Engineer: The binder covers a surface of the Campylobacter Mop domain-containing protein where hydrophobic strand residues lie among largely polar loops and helical segments.

The target sequence is: MIRAKIVGILTKDDVSLFELKGLNLEANLFMLVLNEASKFALDDEIDLGFKSSDVILAKDKLSNSSLENELKCVIEAINFGEILSVISLKCGEIYFEAIISNHALKTMNIGENDEVFAYIKSTSIHISTQK

The starting design, a helical 64-residue minibinder, is: MNPEDREMVRRLVELAEKIVKRLKRKDISKSERRQLKAILLITIERIKIYDPDFDASVFLKMLN

The predicted pose of the binder on its target:
């Protein structure tokens, strides 16, 4: 769960794009907010979440992509299934998982203790209500 | 479902219902219809983050 500070708000009607600065990791983040922006102000601190199925991994840093949220991570563990694997990742003070195919794992040639970049779309990150 | 999740769902459903009403208007442009369907799709996905058992069938029919 990412803790972040709101540093920008762009709103049209009921749809907003928040720009955020990570507090428990080093990241600039972007999140689509639906029908909620009036509850928030610049400098507010909120918790962010995303699904493990929405995490994209890259061995090298991507450029010129629509993947607006980049987290520099280390692979802590891999739980191998037959077709899919669950990758445990650490970024700053946070821990999260990514679900990827074993074919992708093999093609990328990544393993425990490797540095990778995790990406999440601004439409896939959300306000977390978990404490 | 905790009270915070319930409030998130309530607000998202409110938006989804507003979008459905606008999609039913005969005077909407093709461009506006495309934009509203995109927002509705993301709204439905967001509802299921807070309420995984939500029955979205009414809203999903509008995305065809």
């Amino acid at each position: 769960m990412i803790r972040a500070k709101i540093v920008g708000i762009l709103t049209k009607d009921d749809v907003s794009l928040f720009e955020l600065k990570g507090l428990n990791l080093e990241a600039n983040l972007f999140m689509l907010v639906l029908n909620e922006a009036s509850k928030f102000a610049l400098d507010d601190e909120i918790d962010l979440g995303f699904k493990s199925s929405d995490v994209i991994l890259a061995k090298d840093k991507l450029s010129n992509s629509s993947l607006e949220n980049e987290l520099k991570c280390v692979i802590e563990a891999i739980n191998f299934g037959e077709i899919l694997s669950v990758i445990s990742l650490k970024c700053g003070e946070i821990y999260f998982e990514a679900i990827i195919s074993n074919h992708a794992l093999k093609t990328m040639n990544i393993g425990e203790n490797d540095e990778v970049f995790a990406y999440i779309k601004s439409t896939s990150i959300h306000i977390s209500t978990q404490k | 479902m905790n009270p915070e999740d319930r409030e998130m769902v309530r607000r998202l459903v409110e938006l989804a219902e507003k979008i459905v009403k606008r999609l039913k208007r005969k005077d909407i442009s093709k461009s506006e219809r495309r934009q509203l369907k995109a927002i509705l799709l993301i709204t439905i996905e967001r509802i299921k983050i807070y309420d995984p058992d939500f029955d979205a069938s009414v809203f999903l029919k509008m995305l065809n």

Analyst: All structures and binding effects here are predictions rather than measurements, and they may be mistaken.

Engineer: The first variant pairs Met8Tyr with Tyr50Val. Met8, in binder helix 1, lies against target Glu36, Ile127 and Thr129. Tyr50, in helix 2, hydrogen-bonds to the target's Ile127 backbone and touches Thr129. What happens?

Analyst: The pair is predicted to diminish binding sharply. The binder cannot be placed reliably, so contacts cannot show which mutation is responsible.

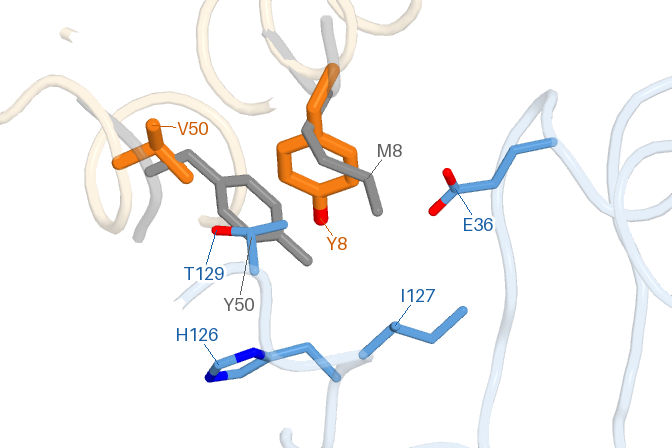
Met8Tyr and Tyr50Val, with old side chains gray, new ones orange, and target Glu36, His126, Ile127 and Thr129 blue. Each close-up shows one of several predicted models, with close polar atoms joined by dashes; the discussion ignores those that don't recur across predictions.

Engineer: What about Gln35Tyr, in helix 2? The glutamine has no lasting contact with the target.

Analyst: The modelled interaction gets stronger, making this the baseline. Tyr35 grazes target Val15, perhaps covering some hydrophobic surface. Binder Arg46 also trades its contact with target His126 for a hydrogen bond to the Ile125 backbone.

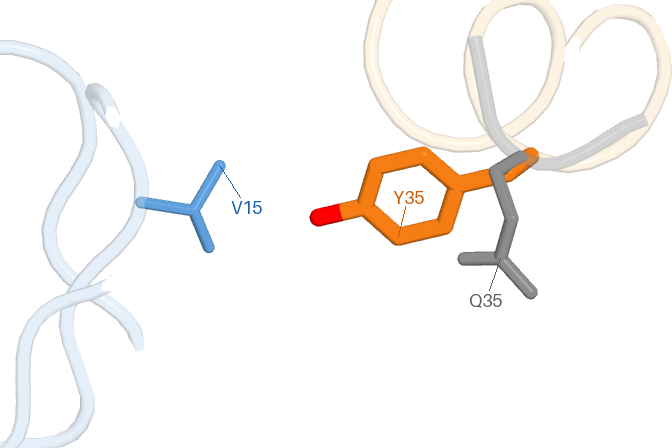
Gln35Tyr with target Val15.

Engineer: Asp5, in helix 1, hydrogen-bonds to target Thr129. How does Asp5His fare?

Analyst: It is expected to reduce affinity. Histidine keeps the bond and rests against Thr129, but binder Tyr50 loses touch with that threonine, suggesting competition for space.

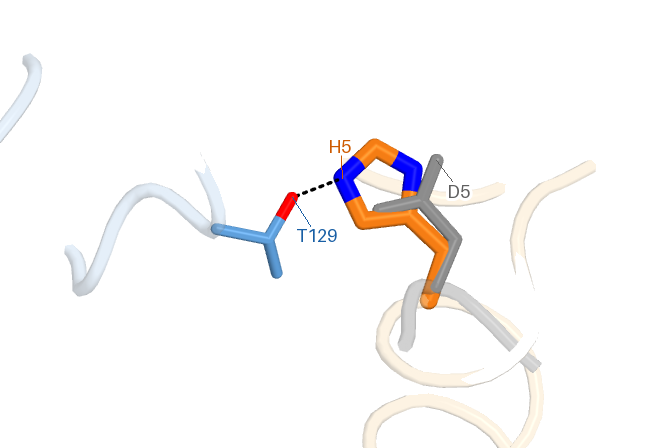
Asp5His with target Thr129.

Engineer: Arg46, in helix 2, hydrogen-bonds to the target backbone at Leu32, Thr123 and Ile125. What does Arg46Glu do?

Analyst: It is predicted to destabilize the complex severely, leaving no dependable binding arrangement. Arginine can donate hydrogen bonds to backbone carbonyls and glutamate cannot, which probably explains the loss.

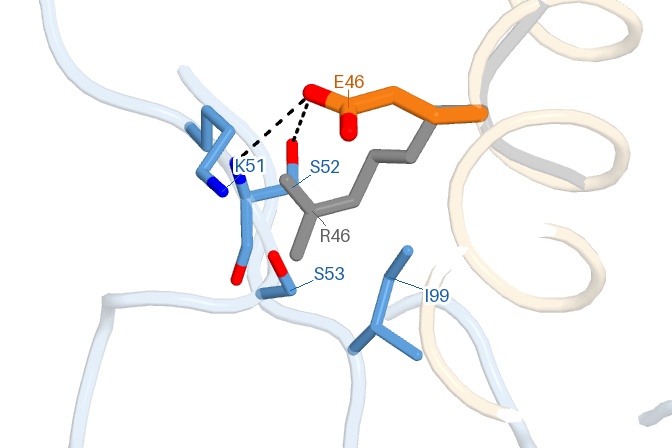
Arg46Glu, the old binder overlaid on the new pose, with target Lys51, Ser52, Ser53 and Ile99.

Engineer: And Leu15Val? This helix 1 leucine sits against target Asp14, Leu34 and Asn35.

Analyst: The modelled interaction gets weaker. Valine still meets Asp14 and Asn35, but seems too short to reach the hydrophobic Leu34.

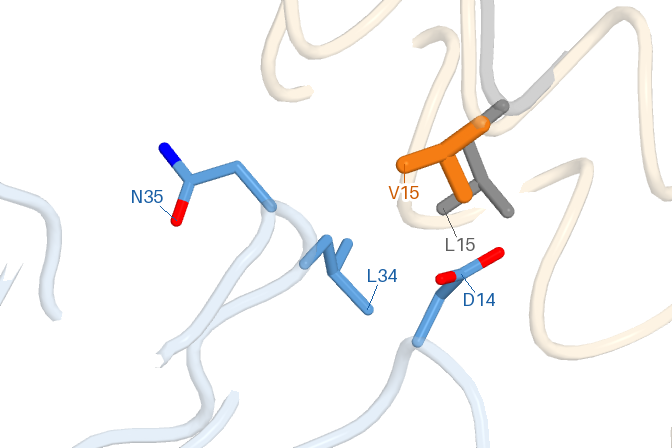
Leu15Val with target Asp14, Leu34 and Asn35.

Engineer: Suppose Leu15Glu replaces that same leucine, while Tyr50Phe replaces the tyrosine contacting target Ile127 and Thr129?

Analyst: Expected affinity falls steeply, and the binder's position becomes uncertain. A charge beside target Leu34 and the missing tyrosine hydroxyl could both contribute.

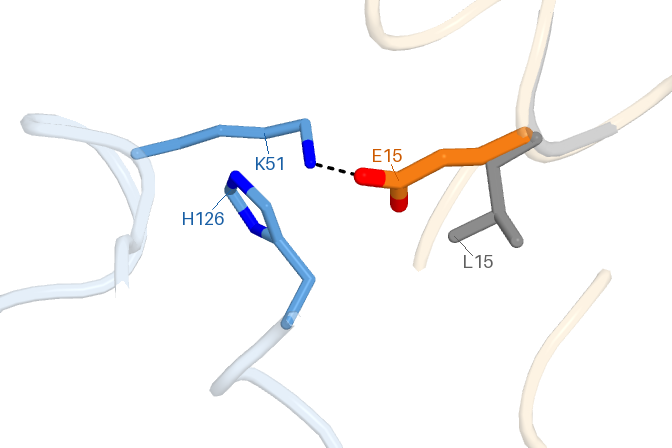
Leu15Glu, the old binder overlaid on the new pose, with target Lys51 and His126.

Engineer: Leu15Asn with Arg46Val changes both the leucine on target Leu34 and the arginine bonded to the target backbone. What follows?

Analyst: Together they are predicted to diminish binding greatly, and no trustworthy placement emerges. Plausibly, asparagine is too polar for Leu34 and valine cannot supply arginine's bonds, though their shares cannot be separated.

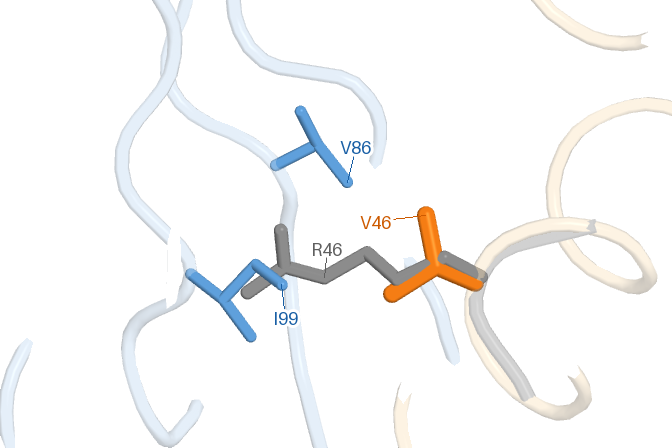
Arg46Val, the old binder overlaid on the new pose, with target Val86 and Ile99.

Engineer: How about Met8Lys with Val13Ala, both in helix 1? Met8 touches target Glu36, Ile127 and Thr129, while Val13 has no regular target partner.

Analyst: Predicted binding is essentially unchanged, so the baseline stays. Lys8 forms a salt bridge with Glu36 and still lies along Ile127 and Thr129, its long carbon chain apparently standing in for methionine. Ala13 remains off the interface.

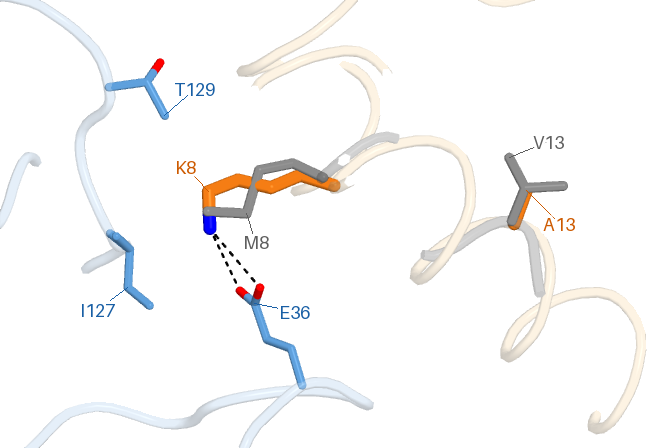
Met8Lys and Val13Ala with target Glu36, Ile127 and Thr129.

Engineer: What does Tyr50Phe do alone, given the tyrosine's bond to target Ile127 and contact with Thr129?

Analyst: It is predicted to destabilize the complex. Phenylalanine loses the bond and only brushes target His126, Ile127 and Thr129, although binder Arg46 gains contact with target Leu32 and Leu34. The hydroxyl probably holds the ring in place.

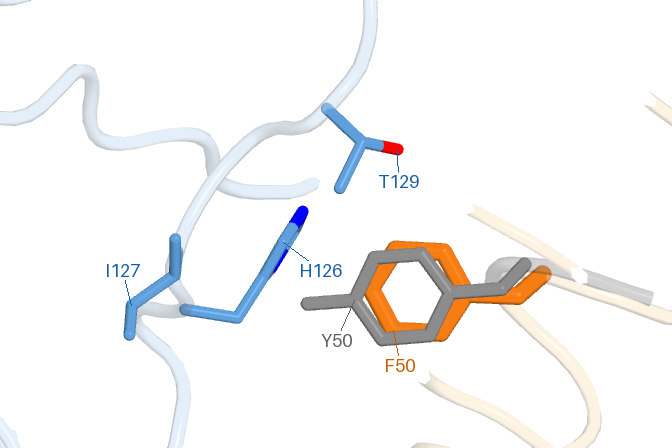
Tyr50Phe with target His126, Ile127 and Thr129.

Engineer: Take Tyr35His with Tyr50Ile. Binder Tyr35 skims target Val15, and binder Tyr50 meets target Ile127 and Thr129.

Analyst: The modelled interaction gets much weaker, with no reliable geometry to inspect. Isoleucine lacks both ring and hydroxyl, a likely cost, but the histidine may contribute too.

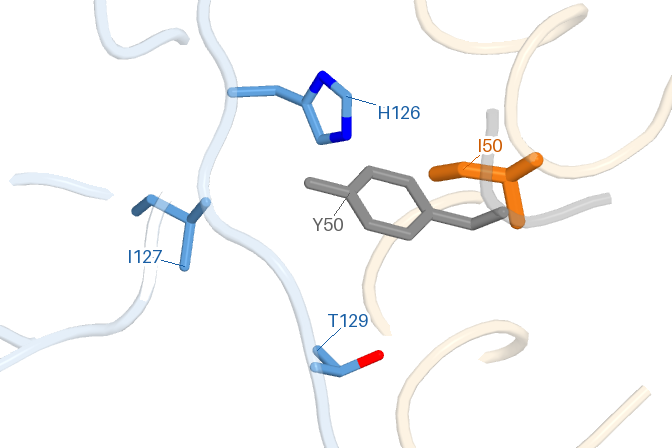
Tyr50Ile with target His126, Ile127 and Thr129.

Engineer: And Leu12His with Thr43Ala? Leu12, in helix 1, rests on target Leu34, which Thr43 in helix 2 only grazes.

Analyst: This pair is predicted to boost binding, and both mutations join Gln35Tyr in the baseline. His12 keeps Leu34 and also reaches target Glu36, while Ala43 still grazes Leu34. A polar ring may suit this boundary between hydrophobic and charged surface, but neither mutation can be credited alone.

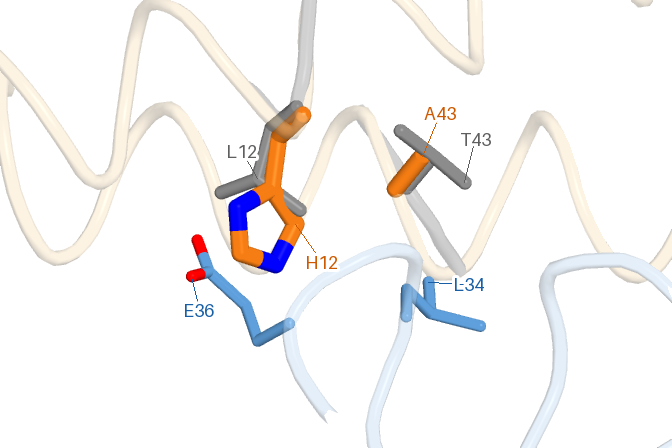
Leu12His and Thr43Ala with target Leu34 and Glu36.

Engineer: Val9, in helix 1, makes no persistent target contact. Does Val9Ile matter?

Analyst: It is expected to reduce affinity. Ile9 also stays clear of the target, while binder Tyr50 loses contact with target Thr129. The contacts offer no direct explanation.

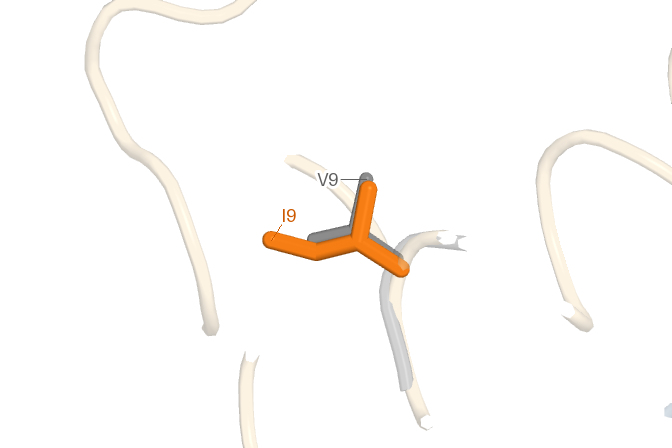
Val9Ile, with no target residue near enough to draw.

Engineer: What about Glu4Gln with Tyr50Leu? Glu4, in helix 1, touches target Thr129, as does Tyr50 alongside its bond to target Ile127.

Analyst: The variant is predicted to destabilize the complex markedly. Gln4 retains Thr129, but Leu50 has no sustained target contact, and binder Arg11 loses a hydrogen bond to the target's Asn35 backbone. Losing the tyrosine seems the likelier cause, though it is not isolated here.

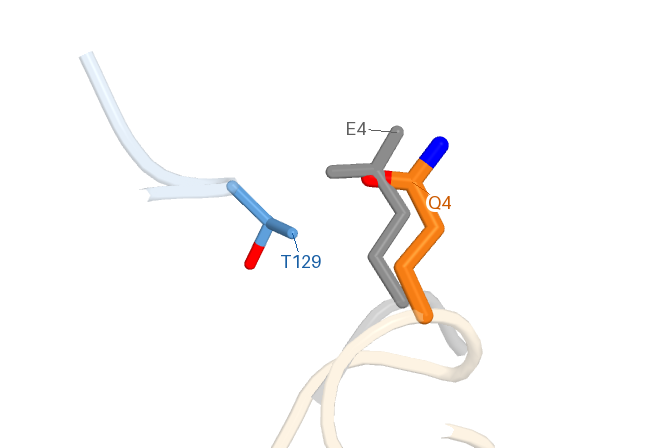
Glu4Gln with target Thr129.

Engineer: Arg46Lys keeps the charge of the residue bonded to the target backbone at Leu32, Thr123 and Ile125. How does it compare?

Analyst: Lysine is predicted to diminish binding. It bonds to Leu32 and Ile125 and leans on target Leu34, but loses Thr123. Arginine's broad, branched tip probably fits this site better than a single amino group.

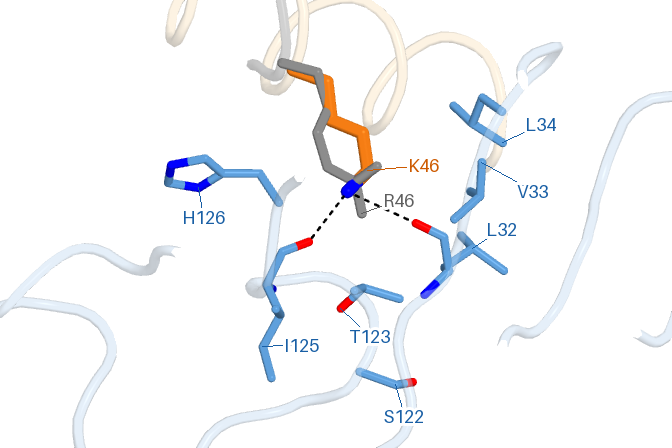
Arg46Lys with target residues including Leu32, Leu34, Thr123 and Ile125.

Engineer: Consider Met8Ser with Leu60Glu. Met8 lies against target Glu36, Ile127 and Thr129, and Leu60, in helix 3, has no consistent target contact.

Analyst: The combination is expected to enhance affinity and becomes the baseline. Ser8 hydrogen-bonds to Glu36, while Glu60 stays outside the interface. Binder Ile39 gains contact with target Leu34, and binder Tyr50 shifts from target Thr129 to His126. Meanwhile, binder Arg11 loses its salt bridge to Glu36, and binder Arg46 its bond to target Thr123, so that bond appears dispensable here. The smaller serine may let the helices settle differently, but Glu60 could also matter.

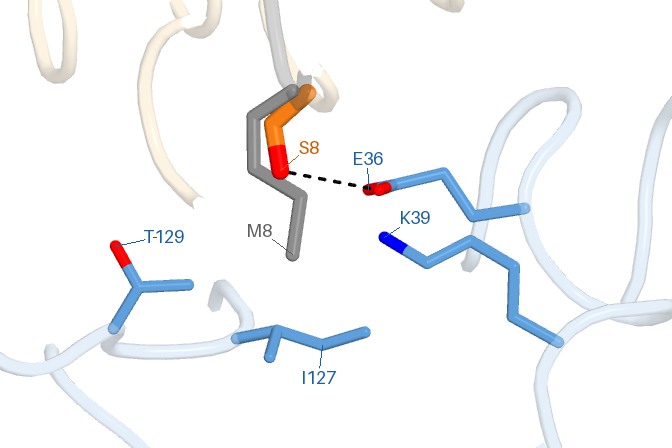
Met8Ser with target Glu36, Lys39, Ile127 and Thr129.

Engineer: And Ile42Val with Tyr50Phe? Ile42, in helix 2, nestles against target Leu32, Leu34 and Thr123. Tyr50 now touches target His126 and bonds to Ile127.

Analyst: The modelled interaction gets far weaker. Val42 keeps only Leu34, Phe50 merely skims target Ile127 and Thr129, and binder Ile39 loses Leu34. Thinner hydrophobic packing probably compounds the missing hydrogen bond.

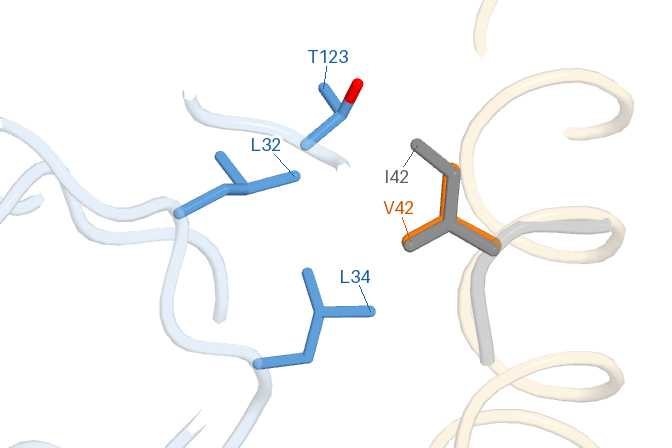
Ile42Val with target Leu32, Leu34 and Thr123.

Engineer: Which design comes out best overall?

Analyst: The one carrying Met8Ser, Leu12His, Gln35Tyr, Thr43Ala and Leu60Glu. It is predicted to bind far more strongly than the starting design, with a confidently modelled interface.

Its sequence is: MNPEDRESVRRHVELAEKIVKRLKRKDISKSERRYLKAILLIAIERIKIYDPDFDASVFEKMLN

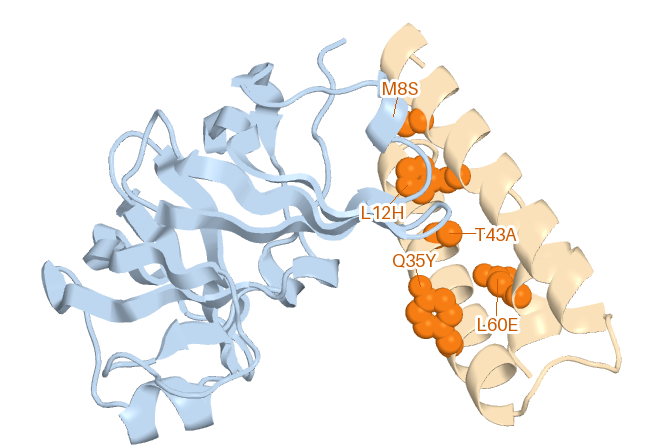
The whole final complex, with the target pale blue, the binder pale orange, and side chains that differ from the start as orange spheres.

Engineer: So what does this target want from a binder?

Analyst: The predictions favor hydrogen bonds to the target's backbone from helix 2: arginine at binder position 46 for target Leu32 and Ile125, and tyrosine at 50 for target Ile127. They also favor hydrophobic side chains long enough to cover target Leu32 and Leu34, supplied by binder Leu15, Ile39 and Ile42, with Tyr35 near target Val15.

Helix 1 provides a polar rim. Binder Ser8 and His12 meet target Glu36, although each arrives with a companion mutation. Binder Asp5 bonds to target Thr129, binder Arg11 and Glu14 to target Asn35, and binder Lys18 pairs with target Asp14.

The predictions disfavor reversing the charge at binder position 46, shortening Leu15, or replacing Tyr50, especially alongside other interface changes. Asp5His and even the conservative Arg46Lys, Tyr50Phe and Val9Ile are expected to reduce affinity, so chemical similarity alone does not make a mutation safe.